Client: Which surface of the target does my nanobody cover? The target is bacterial large ribosomal subunit protein bL21.

Target sequence: MYAVIETGGKQYRVSPGDTIVVETLAGDAGAAVEFDKVLAIGKDDGELVVGKDVAGAKVKGSIKGHDRAPKILVFKFKRKKQYKKTIGHRQNQTSVTIAEILA

Starting nanobody: QVQLQESGGGLVQAGGSLRLSCAVSGSSSLPDLMGWYRQAPGKQREFVASIFSNGITIYRDSVKGRFTISRDNAKNTVYLQMNSLKPEDTAVYYCNAVEFSSRSPADVDKYWGQGTQVTVSS

Consultant: It covers a stretch of strands and loops, with hydrophobic target residues V4, L39, L48 and V50 bordered by polar Q11, R13 and E47. Numbering runs sequentially along each chain, not by an antibody scheme. Every structure and change in binding here is computed, not measured. Each mutant is compared with the parent, the best design up to that point.

Client: Binder L33 in CDR1 grazes target L48 and V50, I58 in CDR2 rests on Y2, and F100 in CDR3 on L39. Does L33G with I58L and F100L bind more strongly than the parent?

Consultant: No, it is predicted to be far weaker, with no reliable pose. Shrinking two hydrophobic side chains may cost packing, but the three replacements cannot be separated.

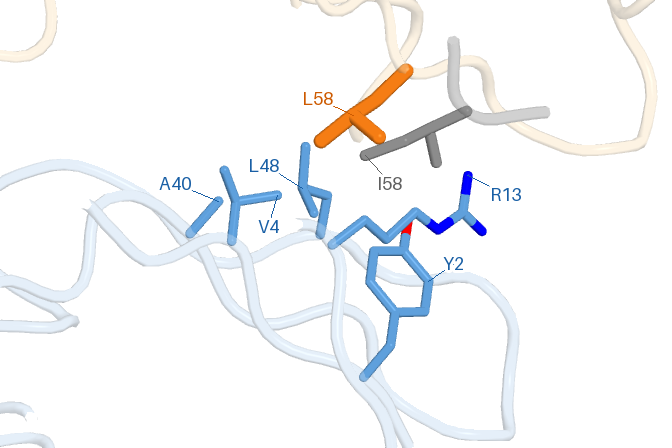
I58L near target Y2, V4 and L48, with the old side chain gray, the new one orange and target residues blue. In every panel, a dashed line is a polar contact in that particular model; the discussion ignores those that don't recur across predictions.

Client: Binder S53 brushes target Q11, I58 meets Y2, and R103 has no steady partner. How does S53T with I58N and R103Y rank?

Consultant: Below the parent in the prediction, and its placement is uncertain. Polar asparagine may suit Y2's ring less than isoleucine, though the other replacements could contribute.

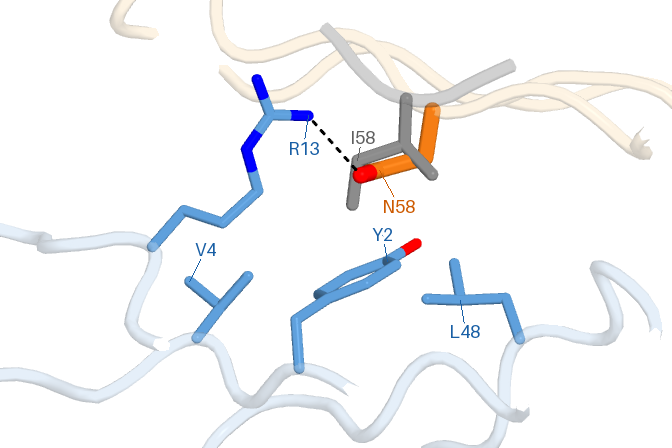
I58N near target Y2, V4 and L48.

Client: Binder T57 hydrogen-bonds through its backbone to target R13, and V108 lies against G51. Classify the effect of T57Q with V108P.

Consultant: Predicted binding is greatly decreased, without a dependable pose. Proline restricts the backbone and might distort CDR3, but its share is unknown.

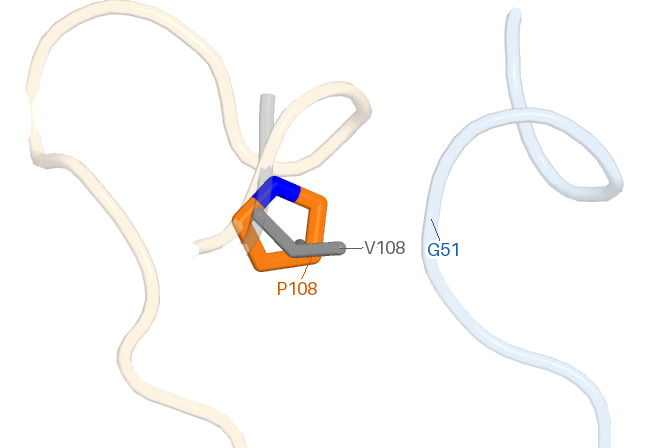
V108P beside target G51.

Client: Does V108E alone, at that contact with target G51, reduce the hold?

Consultant: Yes, the modelled hold is sharply reduced. No pose is trustworthy, so I can only infer that a long, charged side chain fits poorly so near the target's backbone.

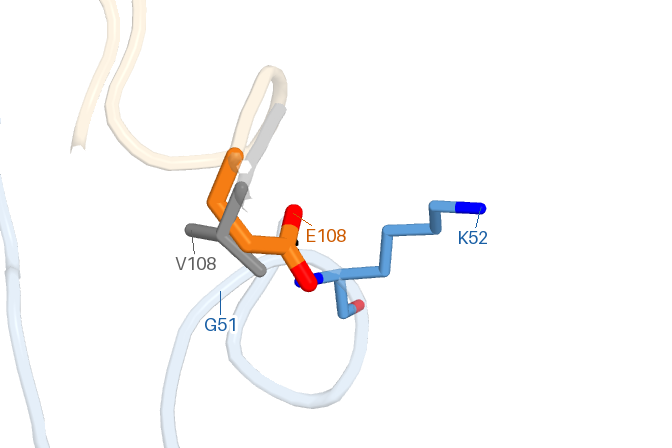
V108E near target G51 and K52.

Client: Binder L33 grazes target L48 and V50, N54 touches Q11 and hydrogen-bonds to its backbone, and E99 has no steady contact. Is L33F with N54G and E99D stronger?

Consultant: Yes, it is predicted to be stronger and becomes the parent. F33 packs against target L48 and V50, G54 bonds to Q11 through its own backbone, and D99 stays unengaged. Binder Y37 gains a hydrogen bond to L48's backbone and F52 reaches A40, while P105 leaves V38. The larger ring probably fills space over the hydrophobic pair, though credit is shared here.

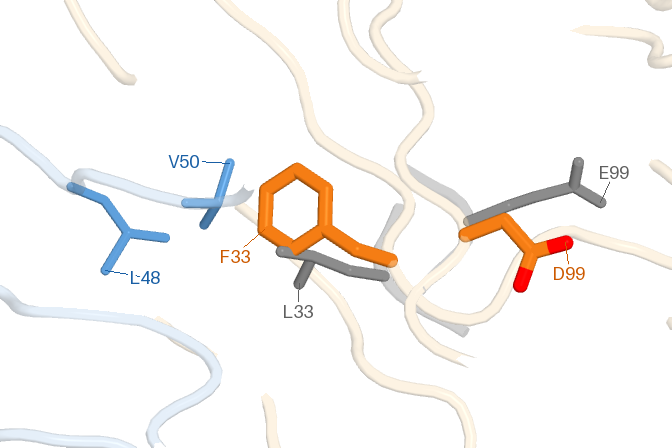
L33F and E99D, with target L48 and V50.

Client: In this parent, binder P105 and V108 lack steady target contacts. Where does P105A with V108S rank?

Consultant: Above the parent by prediction, so both are carried forward. A105 touches target L39, S108 hydrogen-bonds to K52's backbone, and binder F100 gains V50. Dropping proline and adding a small hydroxyl may together let CDR3 settle closer.

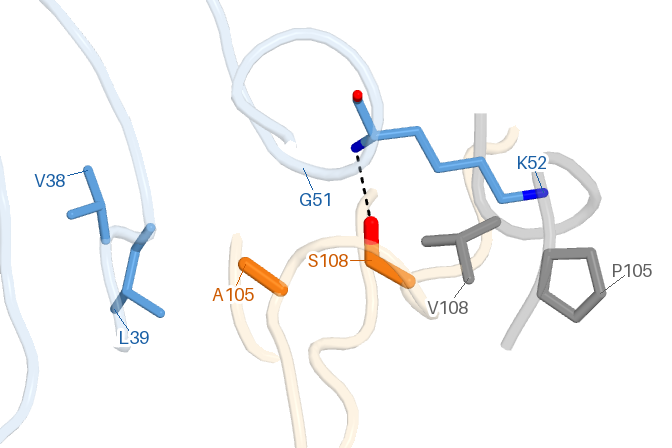
P105A and V108S near target L39, G51 and K52, with the old binder laid onto the new pose.

Client: Binder F33 covers target L48 and V50. What is the effect of reverting it with F33L?

Consultant: Computed binding decreases. Leucine keeps V50 but misses L48. Binder K110 picks up V50, but F100 loses it and S108 loses its bond to K52. This single replacement suggests that the ring both spans the patch and supports CDR3.

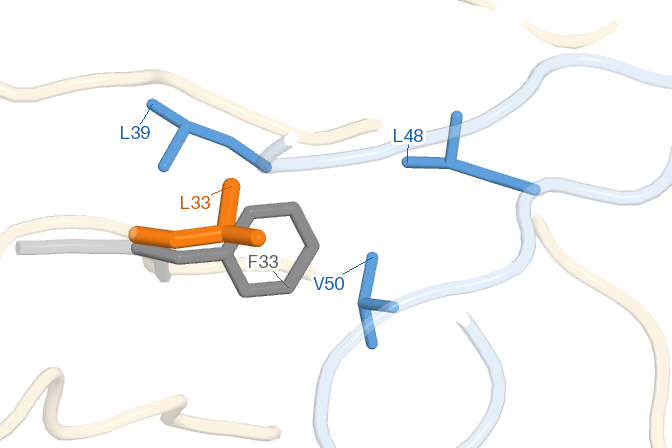
F33L near target L39, L48 and V50.

Client: Does F33R, over the same two target residues, loosen the grip?

Consultant: Yes, the expected grip is far looser. The contacts shift just as with leucine, so they do not explain the larger drop. Placing a charge on a hydrophobic patch probably adds a penalty.

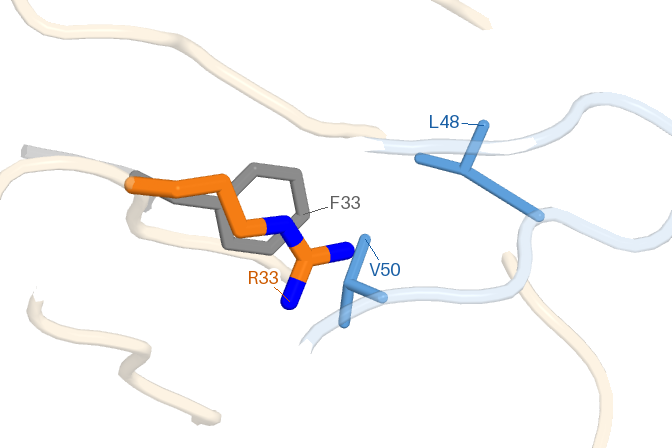
F33R beside target L48 and V50.

Client: Binder F52 sits on target V4, L39 and A40, A105 touches L39, and S108 bonds to K52. Is F52M with A105D and S108A a stronger binder?

Consultant: No, it is predicted to be much weaker. M52 trades target A40 for Q11, D105 leaves L39 and merely skims K52, and A108 touches G51 and K52 without the hydrogen bond. Losing the ring, adding charge or removing the hydroxyl could each matter.

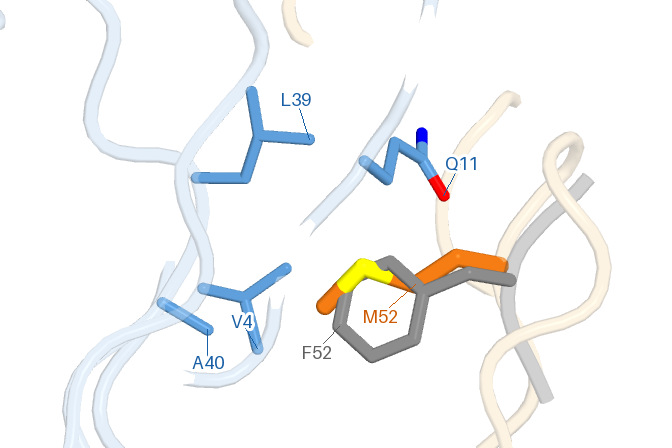
F52M among target V4, Q11, L39 and A40.

Client: Binder F33 covers target L48 and V50, G54 bonds to Q11, and F100 contacts L39 and V50. How does F33Y with G54N and F100V rank?

Consultant: Far below the parent in the modelling, with no credible pose. A buried tyrosine hydroxyl, crowding near target Q11 and valine's shorter reach are all possible causes.

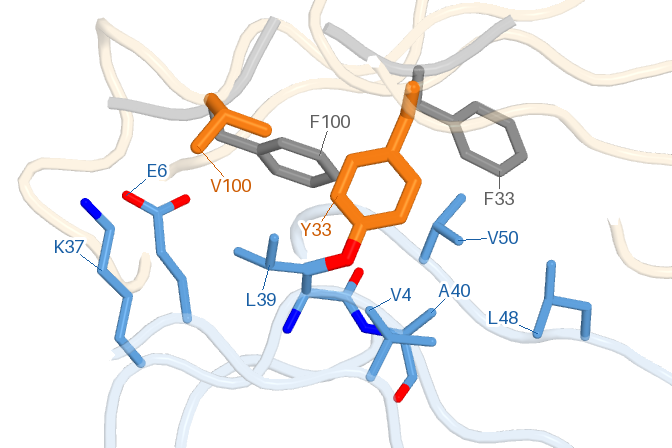
F33Y and F100V near target L39, L48 and V50.

Client: Binder I56 in CDR2 leans on target Q11 and Y12. How would you classify I56K?

Consultant: As a large predicted decrease, with the pose unresolved. Lysine probably replaces the branched hydrophobic surface poorly, and nearby target R13 may repel it.

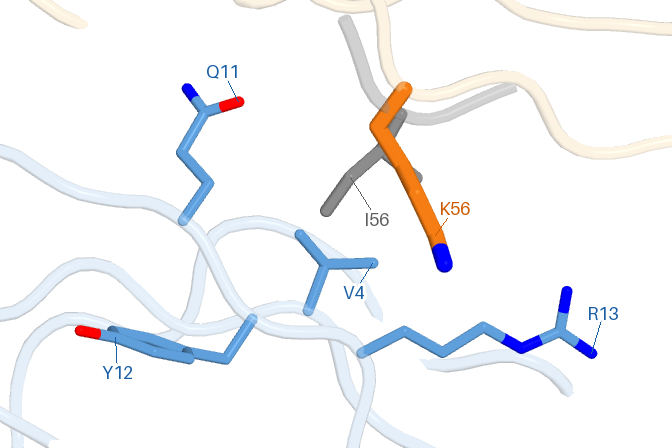
I56K near target Q11, Y12 and R13, with the mutant laid onto the parent's pose.

Client: Binder F33, G54 and S108 engage target L48 and V50, Q11, and K52, respectively. Does F33L with G54N and S108E reduce the hold?

Consultant: Yes, the computed hold falls steeply and no convincing pose emerges. F33L alone costs less, so the others probably add to the loss, consistent with the earlier glutamate at binder position 108.

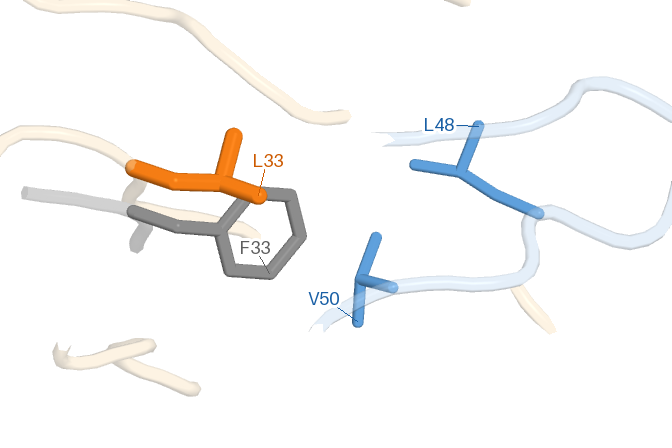
F33L beside target L48 and V50.

Client: Binder T57 now only brushes target R13. Is T57L stronger than the parent?

Consultant: Yes, it is predicted to be stronger and is the new parent. L57 also just brushes R13, but binder S53 gains a hydrogen bond to target Q11. Leucine's own contacts do not explain the gain; it may influence how CDR2 sits.

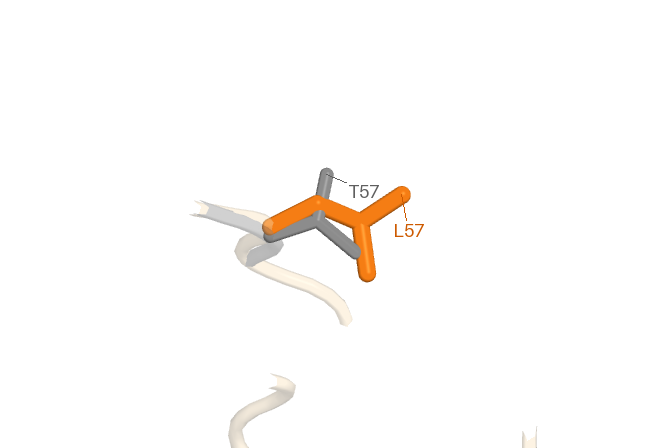
T57L, with no target residue close enough to draw.

Client: Binder S101 makes a backbone hydrogen bond to target K37. Where does S101L rank?

Consultant: About level in the prediction, so the parent stays. L101 has no steady contact, while binder R60 gains a hydrogen bond to target G46's backbone. The K37 bond may be dispensable, or the changes may offset each other.

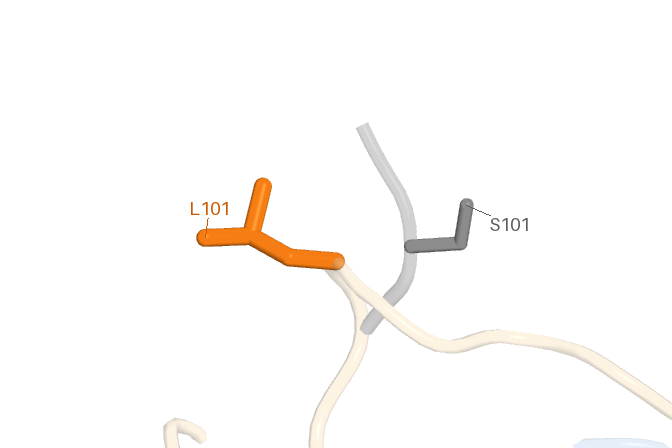
S101L, with no target residue near enough to be shown.

Client: Binder G54 bonds to target Q11, and K110 forms a salt bridge with D53. Classify G54N with K110L.

Consultant: Modelled binding is greatly decreased. N54 touches Q11 without the hydrogen bond, and L110 meets K52 instead of pairing with D53. Binder S53 also loses its Q11 bond, and F100 loses V50. Both lost polar anchors could matter, and neither replacement is isolated.

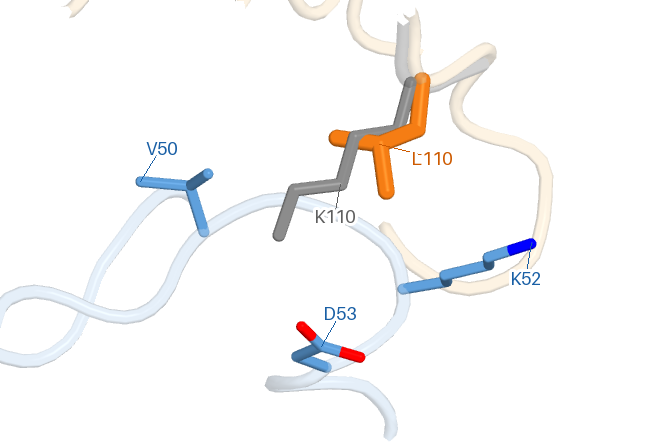
K110L near target V50, K52 and D53.

Client: Binder S50 in CDR2 lightly touches target L48. Does S50E weaken the hold?

Consultant: Yes, greatly, according to the prediction. E50 presses on target L48, while binder F33 shifts from L48 to L39, F100 loses V50 and S101 loses its K37 bond. Glutamate seems to crowd the ring and bring charge into a hydrophobic area.

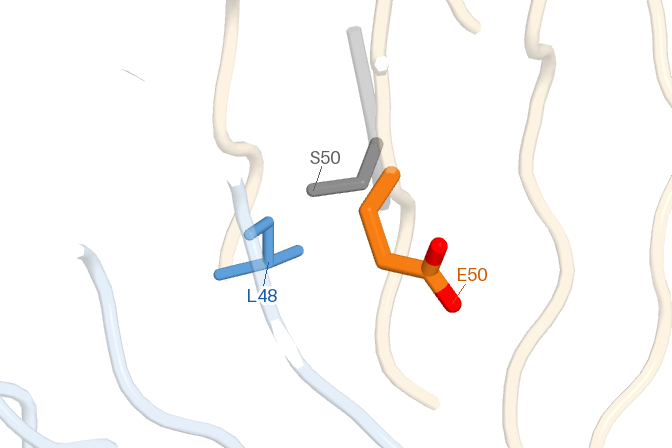
S50E beside target L48.

Client: Binder F33 spans target L48 and V50, S50 grazes L48, and V98 rests on the target's V50. Is F33S with S50T and V98I stronger?

Consultant: No, it is expected to be far weaker. S33 scarcely reaches target V50, T50 contacts L48, I98 contacts V50 and G51, and binder F100 loses G51. Two added methyl groups apparently cannot replace the ring, though they might also cause crowding.

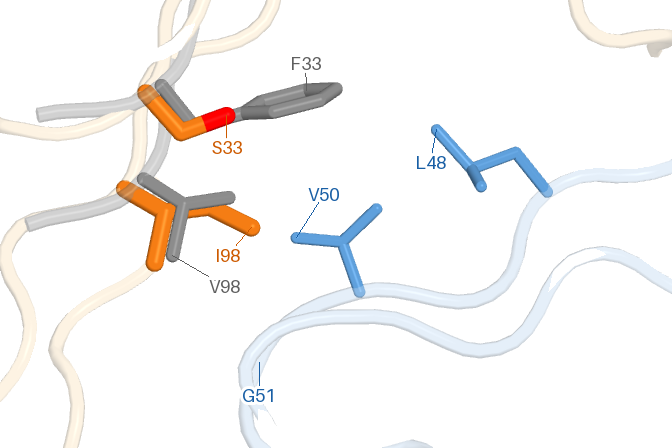
V98I and F33S near target L48, V50 and G51.

Client: Binder F52 covers target V4, L39 and A40, while A106 skims K52 and A55. How does F52E with A106P rank?

Consultant: Far below the parent in predicted binding, with no settled pose. A carboxylate is probably a poor match for that hydrophobic cluster, and proline may also strain CDR3.

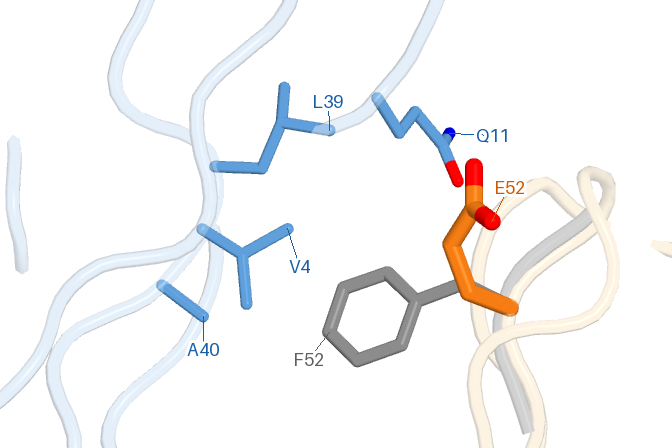
F52E near target V4, L39 and A40, with the mutant laid onto the parent's pose.

Client: Binder L57 brushes target R13, and S101 bonds to K37. What is the effect of L57G with S101Y?

Consultant: A large decrease in computed binding. G57 and Y101 only graze those partners. Binder S102 and S104 gain hydrogen bonds to target K52 and F52 reaches Q11, but S53 and S108 lose their bonds and I58 leaves L48. Since leucine is tolerated at 101, glycine loosening CDR2 is plausible, although tyrosine may contribute.

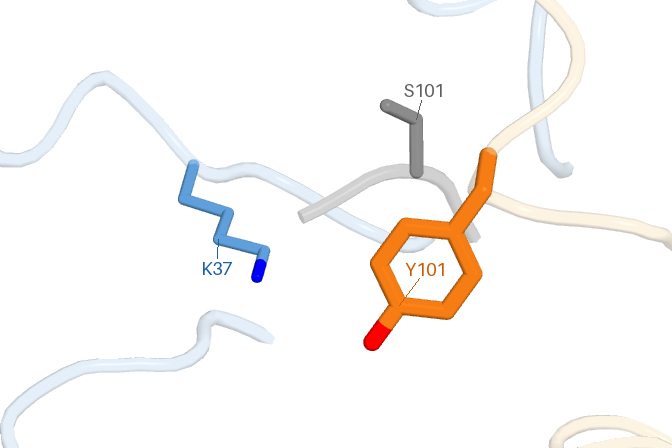
S101Y beside target K37.

Client: Which design is best overall?

Consultant: The one carrying L33F, N54G, T57L, E99D, P105A and V108S. It is predicted to bind far better than the start, with a confidently modelled interface.

Final nanobody: QVQLQESGGGLVQAGGSLRLSCAVSGSSSLPDFMGWYRQAPGKQREFVASIFSGGILIYRDSVKGRFTISRDNAKNTVYLQMNSLKPEDTAVYYCNAVDFSSRSAADSDKYWGQGTQVTVSS

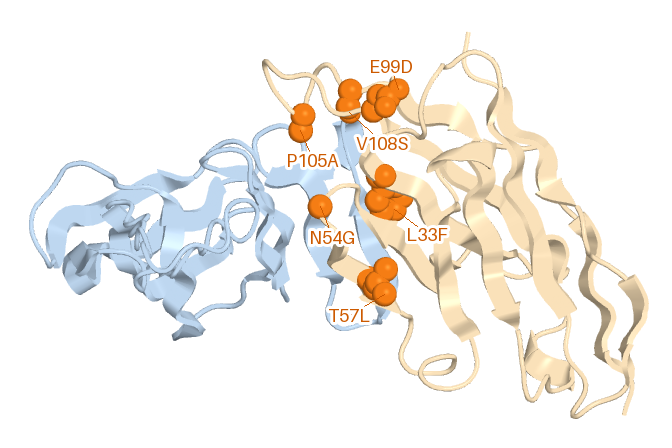
The whole final complex, with the target pale blue, the binder pale orange and side chains that differ from the start as orange spheres.

Client: What does this target want from a binder?

Consultant: The predictions favor a hydrophobic center: binder F33 over target L48 and V50, F52 over V4, L39 and A40, F100 over L39, V50 and G51, and I56 against Q11 and Y12. Leucine is favored at binder 57, apparently indirectly.

Around that, they favor keeping the hydrogen bonds from binder S53 and G54 to target Q11, Y37 to L48 and S108 to K52, along with salt bridges from R60 to E47 and K110 to D53. Small residues at binder 54, 105 and 108 look suitable, although that evidence comes largely from combined replacements.

They argue against shrinking the ring at binder 33, and against arginine there, lysine at 56 or glutamate at 50 or 108, each of which sharply lowers predicted binding by itself.